# Fitting a nanobody to the bacterial protein CLV39_0267

A glutamate projects from a helix of the bacterial UPF0102 protein CLV39_0267, and the starting nanobody gathers its CDR2 loop around it. Every structure here, and every gain, loss or tie, comes from computation rather than measurement.

Target sequence: MNKRHIGKEKENIAKEYLKNKGYQILATNFYSKFGEIDIIAKDKNTLVFIEVRSKSYEAFGLPEETIDKPKIQKIIKTAQLFIEKENIDYDEIRFDVISILNDKINHIESAFEV

Starting nanobody: EVQLVESGGGLVRAGGSLRLSCAASLRTESILIEGLGWFRQDPGKEREFVAAIRYVTDGTSYPDSVKGRFTISKDNARNAVYLQMNNLKPEDTAVYYCAVERIRTRGSGKEYYWGQGTQVTVSS

The two are predicted to dock like this:
Amino acid sequence: MNKRHIGKEKENIAKEYLKNKGYQILATNFYSKFGEIDIIAKDKNTLVFIEVRSKSYEAFGLPEETIDKPKIQKIIKTAQLFIEKENIDYDEIRFDVISILNDKINHIESAFEV
Amino acid sequence: EVQLVESGGGLVRAGGSLRLSCAASLRTESILIEGLGWFRQDPGKEREFVAAIRYVTDGTSYPDSVKGRFTISKDNARNAVYLQMNNLKPEDTAVYYCAVERIRTRGSGKEYYWGQGTQVTVSS
């Protein structure tokens, strides 16, 4: 099974979840030379940068992990590029994680702060 | 914390040039920056926008009063911002301030940080 195909399936699940919550999807798989952001969306006037994670059975029982610092730095630099290029109006920004295990969604708002 | 220290000011004759530097003590990997820039202020007057640069895309902005004479640049590896000032005029005399506009995820969102300023004096 192709890992890239599984990742896209989980990202589509996350995208539909966000749409059903009333988010406006602005971009998926936004790339930069620094890294990638899986989903960028607006929740009313909040610009939200979202990391989508899959959990395996091997991670069973483990608490939801914080994102490691190198990954956070890549997300921040990529978000900065998006803000500079897209000129989106917003009142606030937020960084979220969506974790998916067996199609169950755990949405962690404000998974880290800047 | 964000701390900014300007240098490179001084006395210069009209038509001359100066290059200002701003050393920033910030961890850019862990903060979100709307922009970096320079402002100036004459005694008894309000601060005037001089130049701004985007952090990633290097887009720049200048008011008409300095456009074509001043150039902002940055060196992200050295955490430094520069202002090259050419063809200086007596009306460019002011205290020049480095500024950073930071975006936060909590509170009001945007914050300005200022240096102490560096004096530029242009004599006739």

Numbering runs sequentially along each chain, without an antibody numbering scheme. The glutamate is target E84. Initially, binder CDR1 lies against target Q80 and I83 on the same helix, while CDR3 reaches target I93, F95, E113 and V114. Substitutions always belong to the binder, and each variant is compared with the parent, the best design so far.

## 1. I31L and T57S

Relative to the parent, I31L with T57S is predicted to reduce binding. In the parent, CDR1 residue I31 grazes target I76 and Q80, and CDR2 residue T57 hydrogen-bonds to target E84 through backbone and side chain. Serine keeps the hydroxyl, but the variant has no reliable pose to explain the loss. The parent stays.

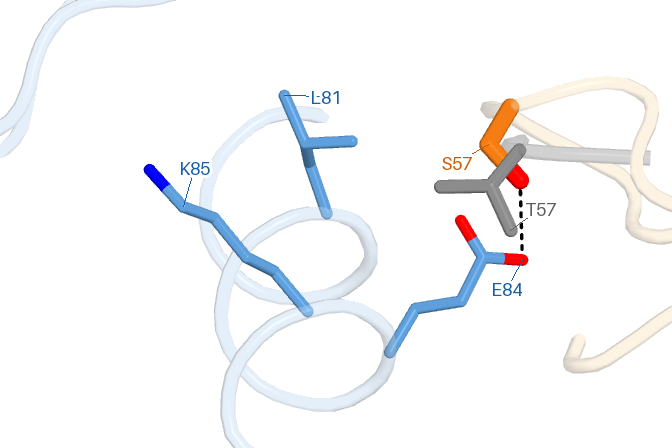
T57S near target L81, E84 and K85, with the old side chain gray, the new one orange and target residues blue. Each close-up shows one of several predicted models, with close polar atoms joined by dashes; some don't hold up in repeat predictions, and the text doesn't count them.

## 2. L32I, I33K, G107D and K110Y

This variant, modelled against the target, shows a loss in affinity and cannot be placed with confidence. The parent's L32 rests on target Q80 and I83, and its I33 backbone bonds to Q80. In CDR3, G107 and K110 only brush target E92 and Y90. An aspartate near E92 might be repelled, but no substitution can be singled out, and all are dropped.

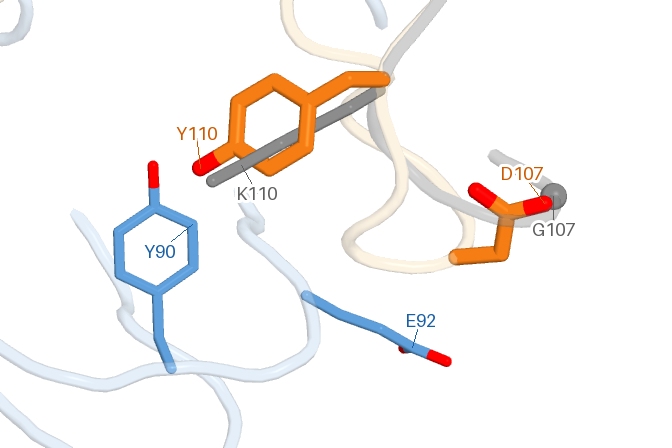
K110Y and G107D near target Y90 and E92, with the variant laid onto the earlier pose.

## 3. E34Q, R54K, S108P and G109R

In the prediction, this variant behaves as an improved binder. Where G109 made no lasting contact, R109 lies along target Y90 and D91 and hydrogen-bonds to the Y90 backbone. K54 packs on target E84 as arginine did, Q34 remains marginal, and P108 loses a faint touch on target D91. Adding positive charge and removing negative charge plausibly suits this acidic surface. The variant becomes the parent.

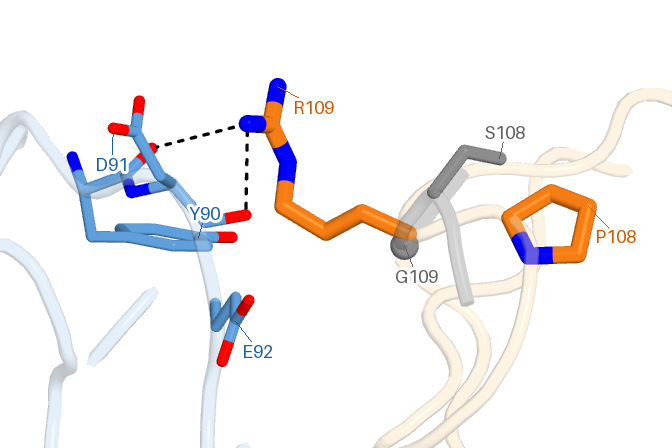
G109R and S108P beside target Y90, D91 and E92.

## 4. E29D, Q34N, V56I and T57Y

The predicted outcome here is essentially no change in affinity. D29 still meets target Q73 but loses the salt bridge E29 made with target K69, and N34 stays peripheral. I56 gives up target F34, while Y57 trades a side-chain hydrogen bond to target E84 for packing on K85. Both keep their backbone bonds to E84, which may explain the tolerance. The parent is retained.

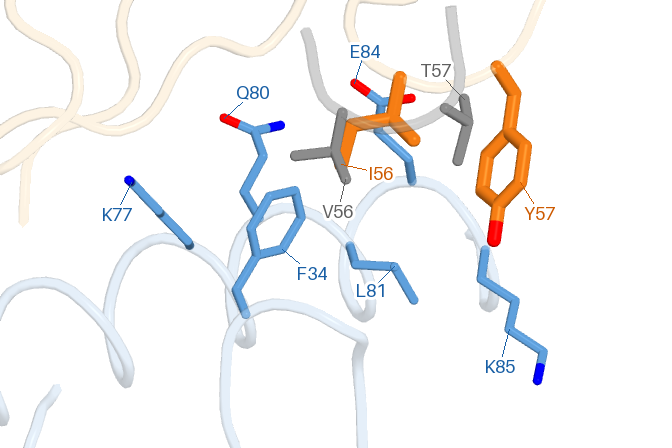
V56I and T57Y among target F34, Q80, L81, E84 and K85.

## 5. I31L and R109F

According to the structural model, I31L with R109F leaves binding about the same. L31 hardly reaches the target. F109 loses arginine's hydrogen bond but spreads across target Y90, D91, E92 and I93, suggesting that a broad side chain can serve here without a charge. Neither substitution is kept.

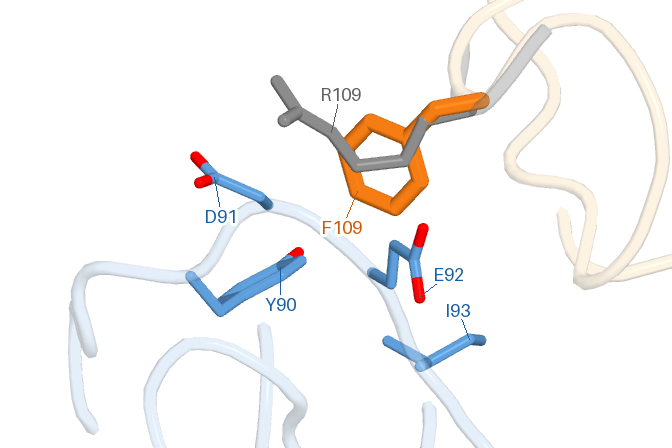
R109F beside target Y90, D91, E92 and I93.

## 6. K54R and R109G

The K54R, R109G variant is expected to bind far less strongly, and no dependable pose emerges. Both positions revert to their starting residues. Arginine at 54 previously packed on target E84 much as lysine does, so removing the side chain that covered target Y90 and D91 is the likelier cause, though it is not isolated. K54 and R109 remain.

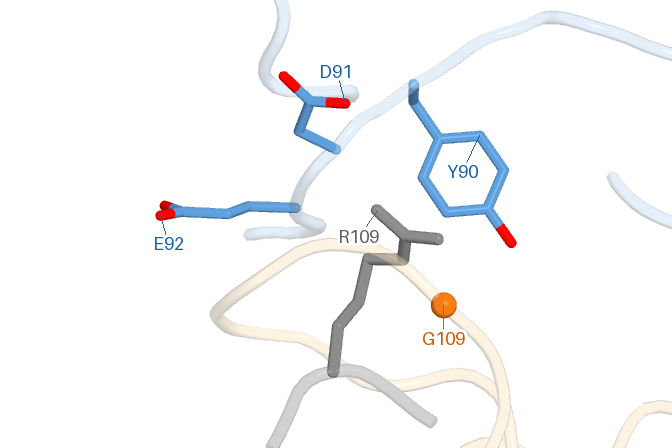
R109G near target Y90, D91 and E92, with the variant laid onto the earlier pose.

## 7. S30H and T105W

What S30H with T105W does to predicted binding is reduce it sharply. In the parent, S30 touches target V114, while T105 nestles among target I93, F95, E113 and V114, bonding to the V114 backbone through both its backbone and its hydroxyl. Tryptophan may be too large for that niche, although the model offers no trustworthy pose. The variant is discarded.

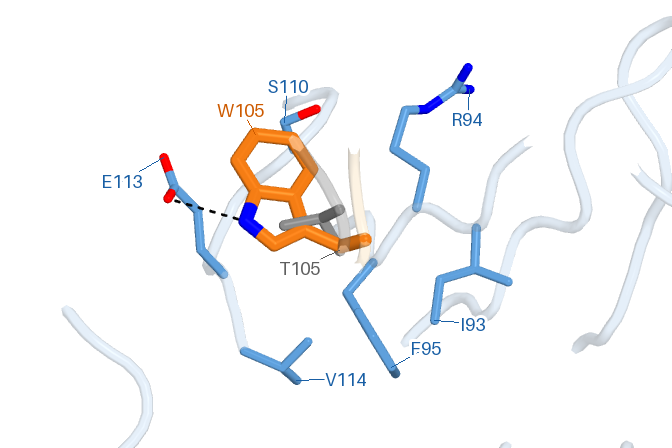
T105W among target I93, F95, E113 and V114.

## 8. I103R, R104F and R109I

For this CDR3 variant, the computation gives a loss in affinity. I103 packed on target I83 and I93, whereas R103 merely skims Y90 and I93; a charged group probably suits that nonpolar patch poorly. I109 loses the hydrogen bond and most of arginine's packing, and F104 remains marginal. Binder L32 and T105 also shed contacts. The parent stands.

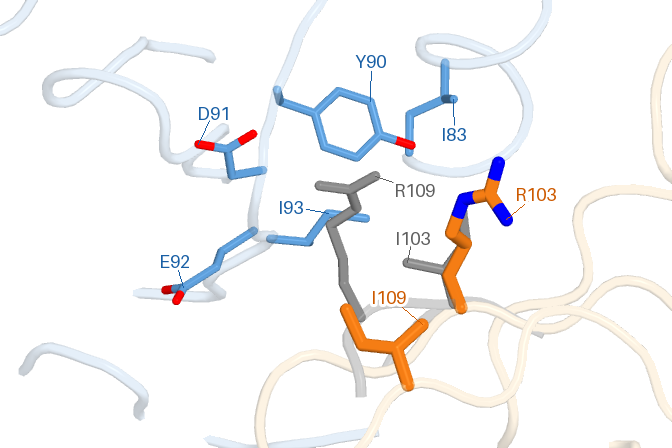
I103R and R109I near target I83, Y90, D91 and I93.

## 9. L32I, Y55W, T105D and R106H

This variant behaves in the model as a severely compromised binder, with no settled pose. The substitutions disturb L32 on the target helix, Y55 against target Q80, the T105 niche, and the salt bridge from R106 to target E113. Aspartate at 105 would put negative charge beside E113 and nonpolar side chains, one possible cause among several. None is carried forward.

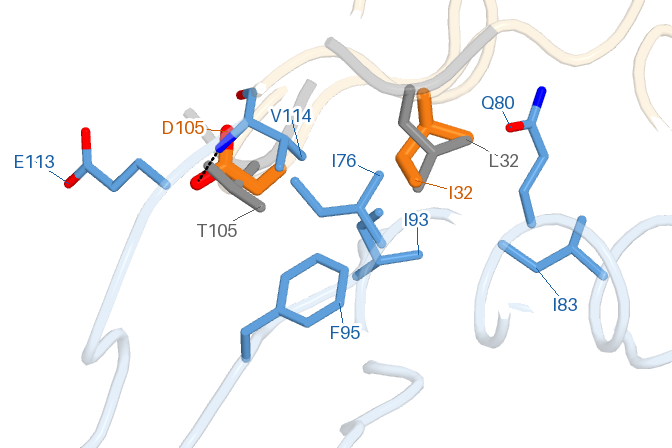
T105D and L32I near target I76, Q80, I83, F95, E113 and V114.

## 10. L32I, T105I and R106S

The prediction for this variant is a loss of affinity. I105 packs on target I76, F95 and V114, but both kinds of hydrogen bond to V114 disappear. S106 loses the salt bridge to target E113, and I32 keeps target I76 and Q80 while releasing I83 and V114. Nonpolar packing apparently cannot replace what is lost, and the parent is unchanged.

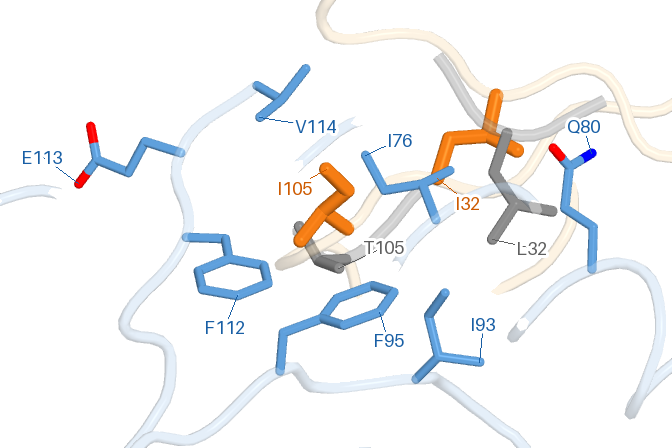
T105I and L32I near target I76, Q80, F95, E113 and V114.

## 11. Y55R and T105V

According to the model, Y55R with T105V greatly decreases binding and leaves the pose uncertain. Valine has threonine's shape without its hydroxyl, so the result fits a need for that bond to target V114. However, Y55R also replaces the ring lying on target Q80 and may contribute. Both are dropped.

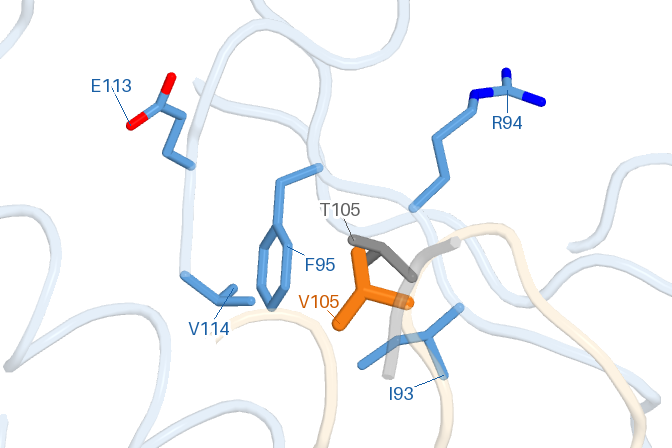
T105V beside target I93, F95, E113 and V114.

## 12. R102L and K110R

The R102L, K110R variant is predicted to bind about as strongly as the parent. L102 loses a glancing contact with target V114, and neither residue at 110 engages the target steadily. These CDR3 side chains appear to contribute little, and the parent stays.

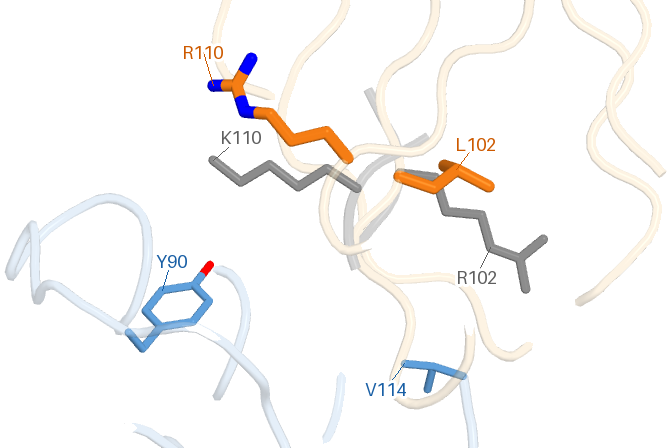
R102L and K110R with target Y90 and V114.

## 13. S30D and I33V

The computed effect of S30D with I33V is essentially nil. D30 exchanges packing on target V114 for a hydrogen bond to target Q73, as binder E29 loses its own. V33 preserves the bond to target Q80, which uses the backbone and so needs no particular side chain. Neither is adopted.

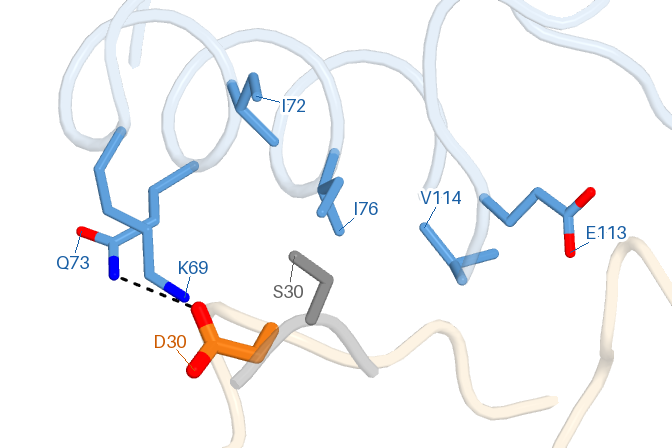
S30D near target K69, Q73, I76 and V114.

## 14. S30L and G107R

Modelled against the target, S30L with G107R yields a gain in affinity. L30 keeps target V114 and adds I76, a nonpolar pair suited to leucine. R107 makes no steady contact, though its charge may complement the acidic surroundings. Binder R109 trades packing on target Y90 for a salt bridge to E92, and L32 releases target V114. This variant is the new parent.

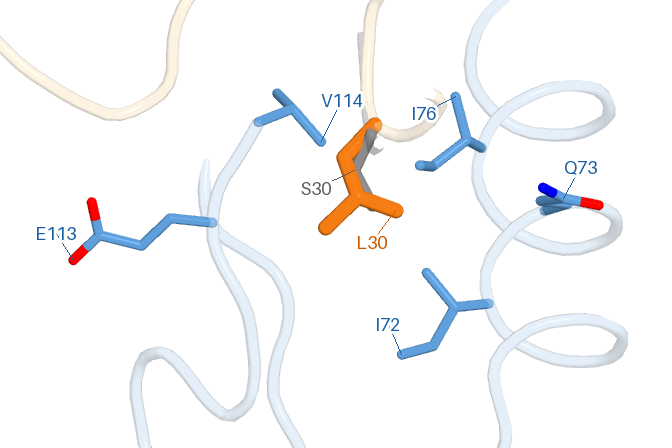
S30L near target I72, Q73, I76 and V114.

## 15. L32T, Y55Q and T57S

This variant is predicted to be an improved binder, despite losing packing. T32 retains only target Q80, Q55 leaves Q80, and binder L30 and R109 release target I76 and E92. Q55 and S57 preserve the hydrogen bonds to target E84. Meanwhile binder Q34 now packs on Q80 and bonds to its side chain and backbone, perhaps because smaller neighbours let it approach. All three substitutions are carried forward.

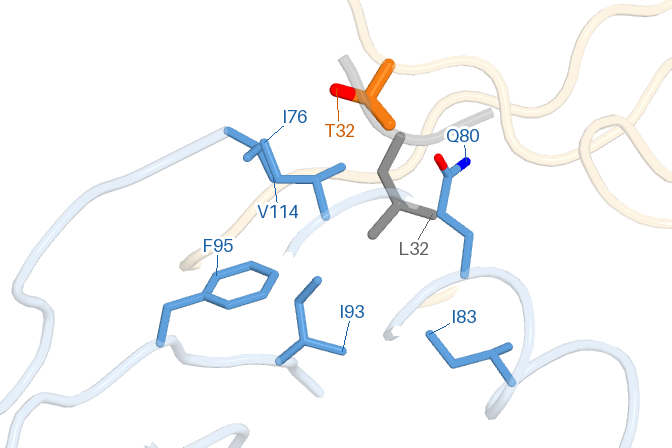
L32T near target I76, Q80, I83 and V114.

## 16. T32I and Q55T

For T32I with Q55T, the predicted outcome is a loss of affinity. I32 extends beyond target Q80 to I76, F95 and V114, and T55 gains a hydrogen bond to Q80. Yet binder positions 55, 56 and 57 all lose their backbone bonds to target E84. That network seems to outweigh the added packing, and the parent is kept.

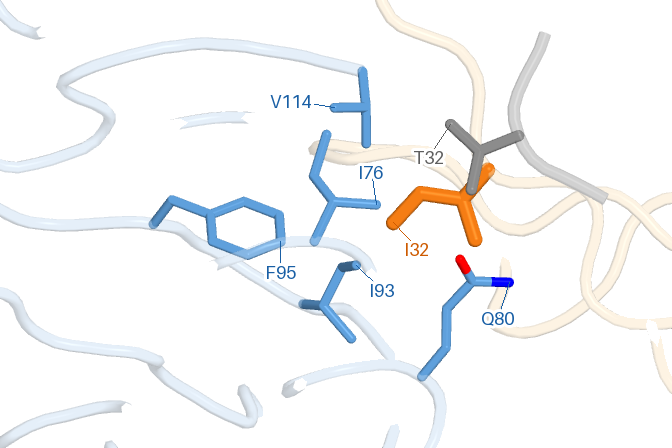
T32I among target I76, Q80, F95 and V114.

## 17. I103F and E111L

According to the structural model, I103F with E111L increases binding. I103 packed only on target I93, whereas F103 also reaches I76, Q80, I83, F95 and V114, spanning helix and strands. Binder T32 yields its packing on Q80, and T105 loses a hydrogen bond to target E113. Position 111 makes no steady contact either way, so the ring is the likelier source of the gain, although removing an acid may help. The variant becomes the parent.

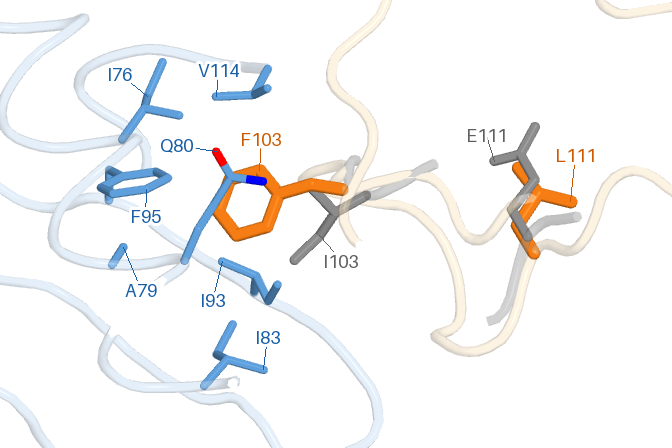
I103F among target I76, Q80, I83, I93, F95 and V114.

## 18. L30N and T32I

The L30N, T32I variant is expected to bind about as strongly as the parent. Position 30 now lacks steady contact as either residue. I32 firms up threonine's faint contacts with target I76 and V114, while binder R109 loses a backbone bond to target D91. This tie suggests that I32 is not harmful in every setting. The parent stays.

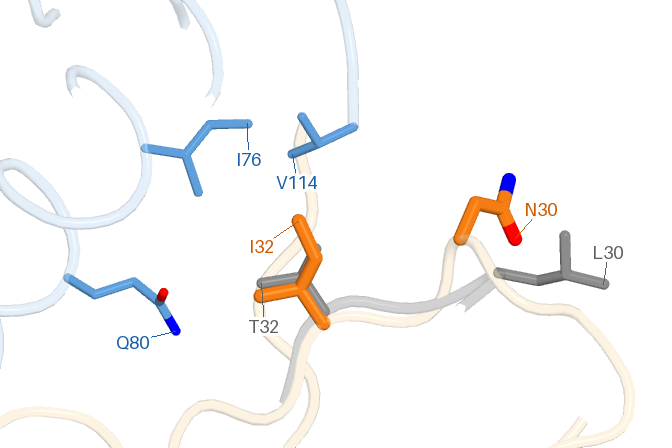
T32I and L30N near target I76, Q80 and V114.

## What the target wants from a binder

Variant 17 is the best design overall, with a confidently modelled interface and far better predicted binding than the start.

Final nanobody: EVQLVESGGGLVRAGGSLRLSCAASLRTELITIQGLGWFRQDPGKEREFVAAIKQVSDGTSYPDSVKGRFTISKDNARNAVYLQMNNLKPEDTAVYYCAVERFRTRRPRKLYYWGQGTQVTVSS

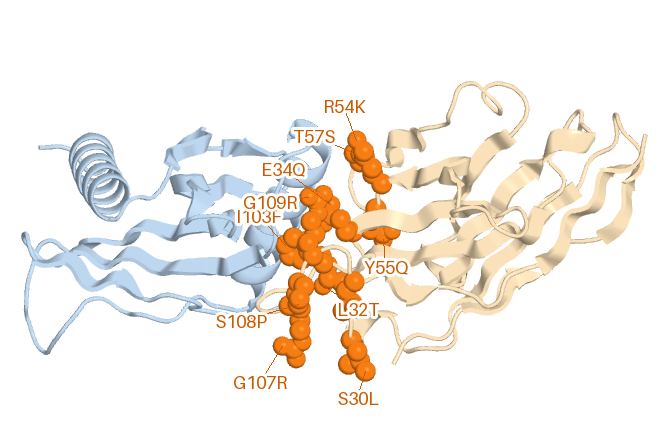
The final complex, with the target pale blue, the binder pale orange and side chains that differ from the start as orange spheres.

On the target helix, the predictions favor hydrogen bonding. The backbone of binder residues 55 to 57 holds target E84, supported by K54 and a small hydroxyl side chain at 57, while V56 packs on target F34, Q80 and L81. Target Q80 is met by the backbone at binder 33 and a glutamine at 34.

In CDR3, they favor an aromatic ring at 103 for the nonpolar patch around target I76, I83, I93 and F95. They also favor threonine at 105 to bond with the target V114 backbone, arginine at 106 to pair with target E113, and a large side chain at 109, arginine or phenylalanine, across target Y90 and D91.

Because substitutions came in groups, the cautions are inferences. The predictions argue against charge at 103, replacing T105, shrinking 106 or 109, and gaining packing at the cost of the backbone bonds to target E84.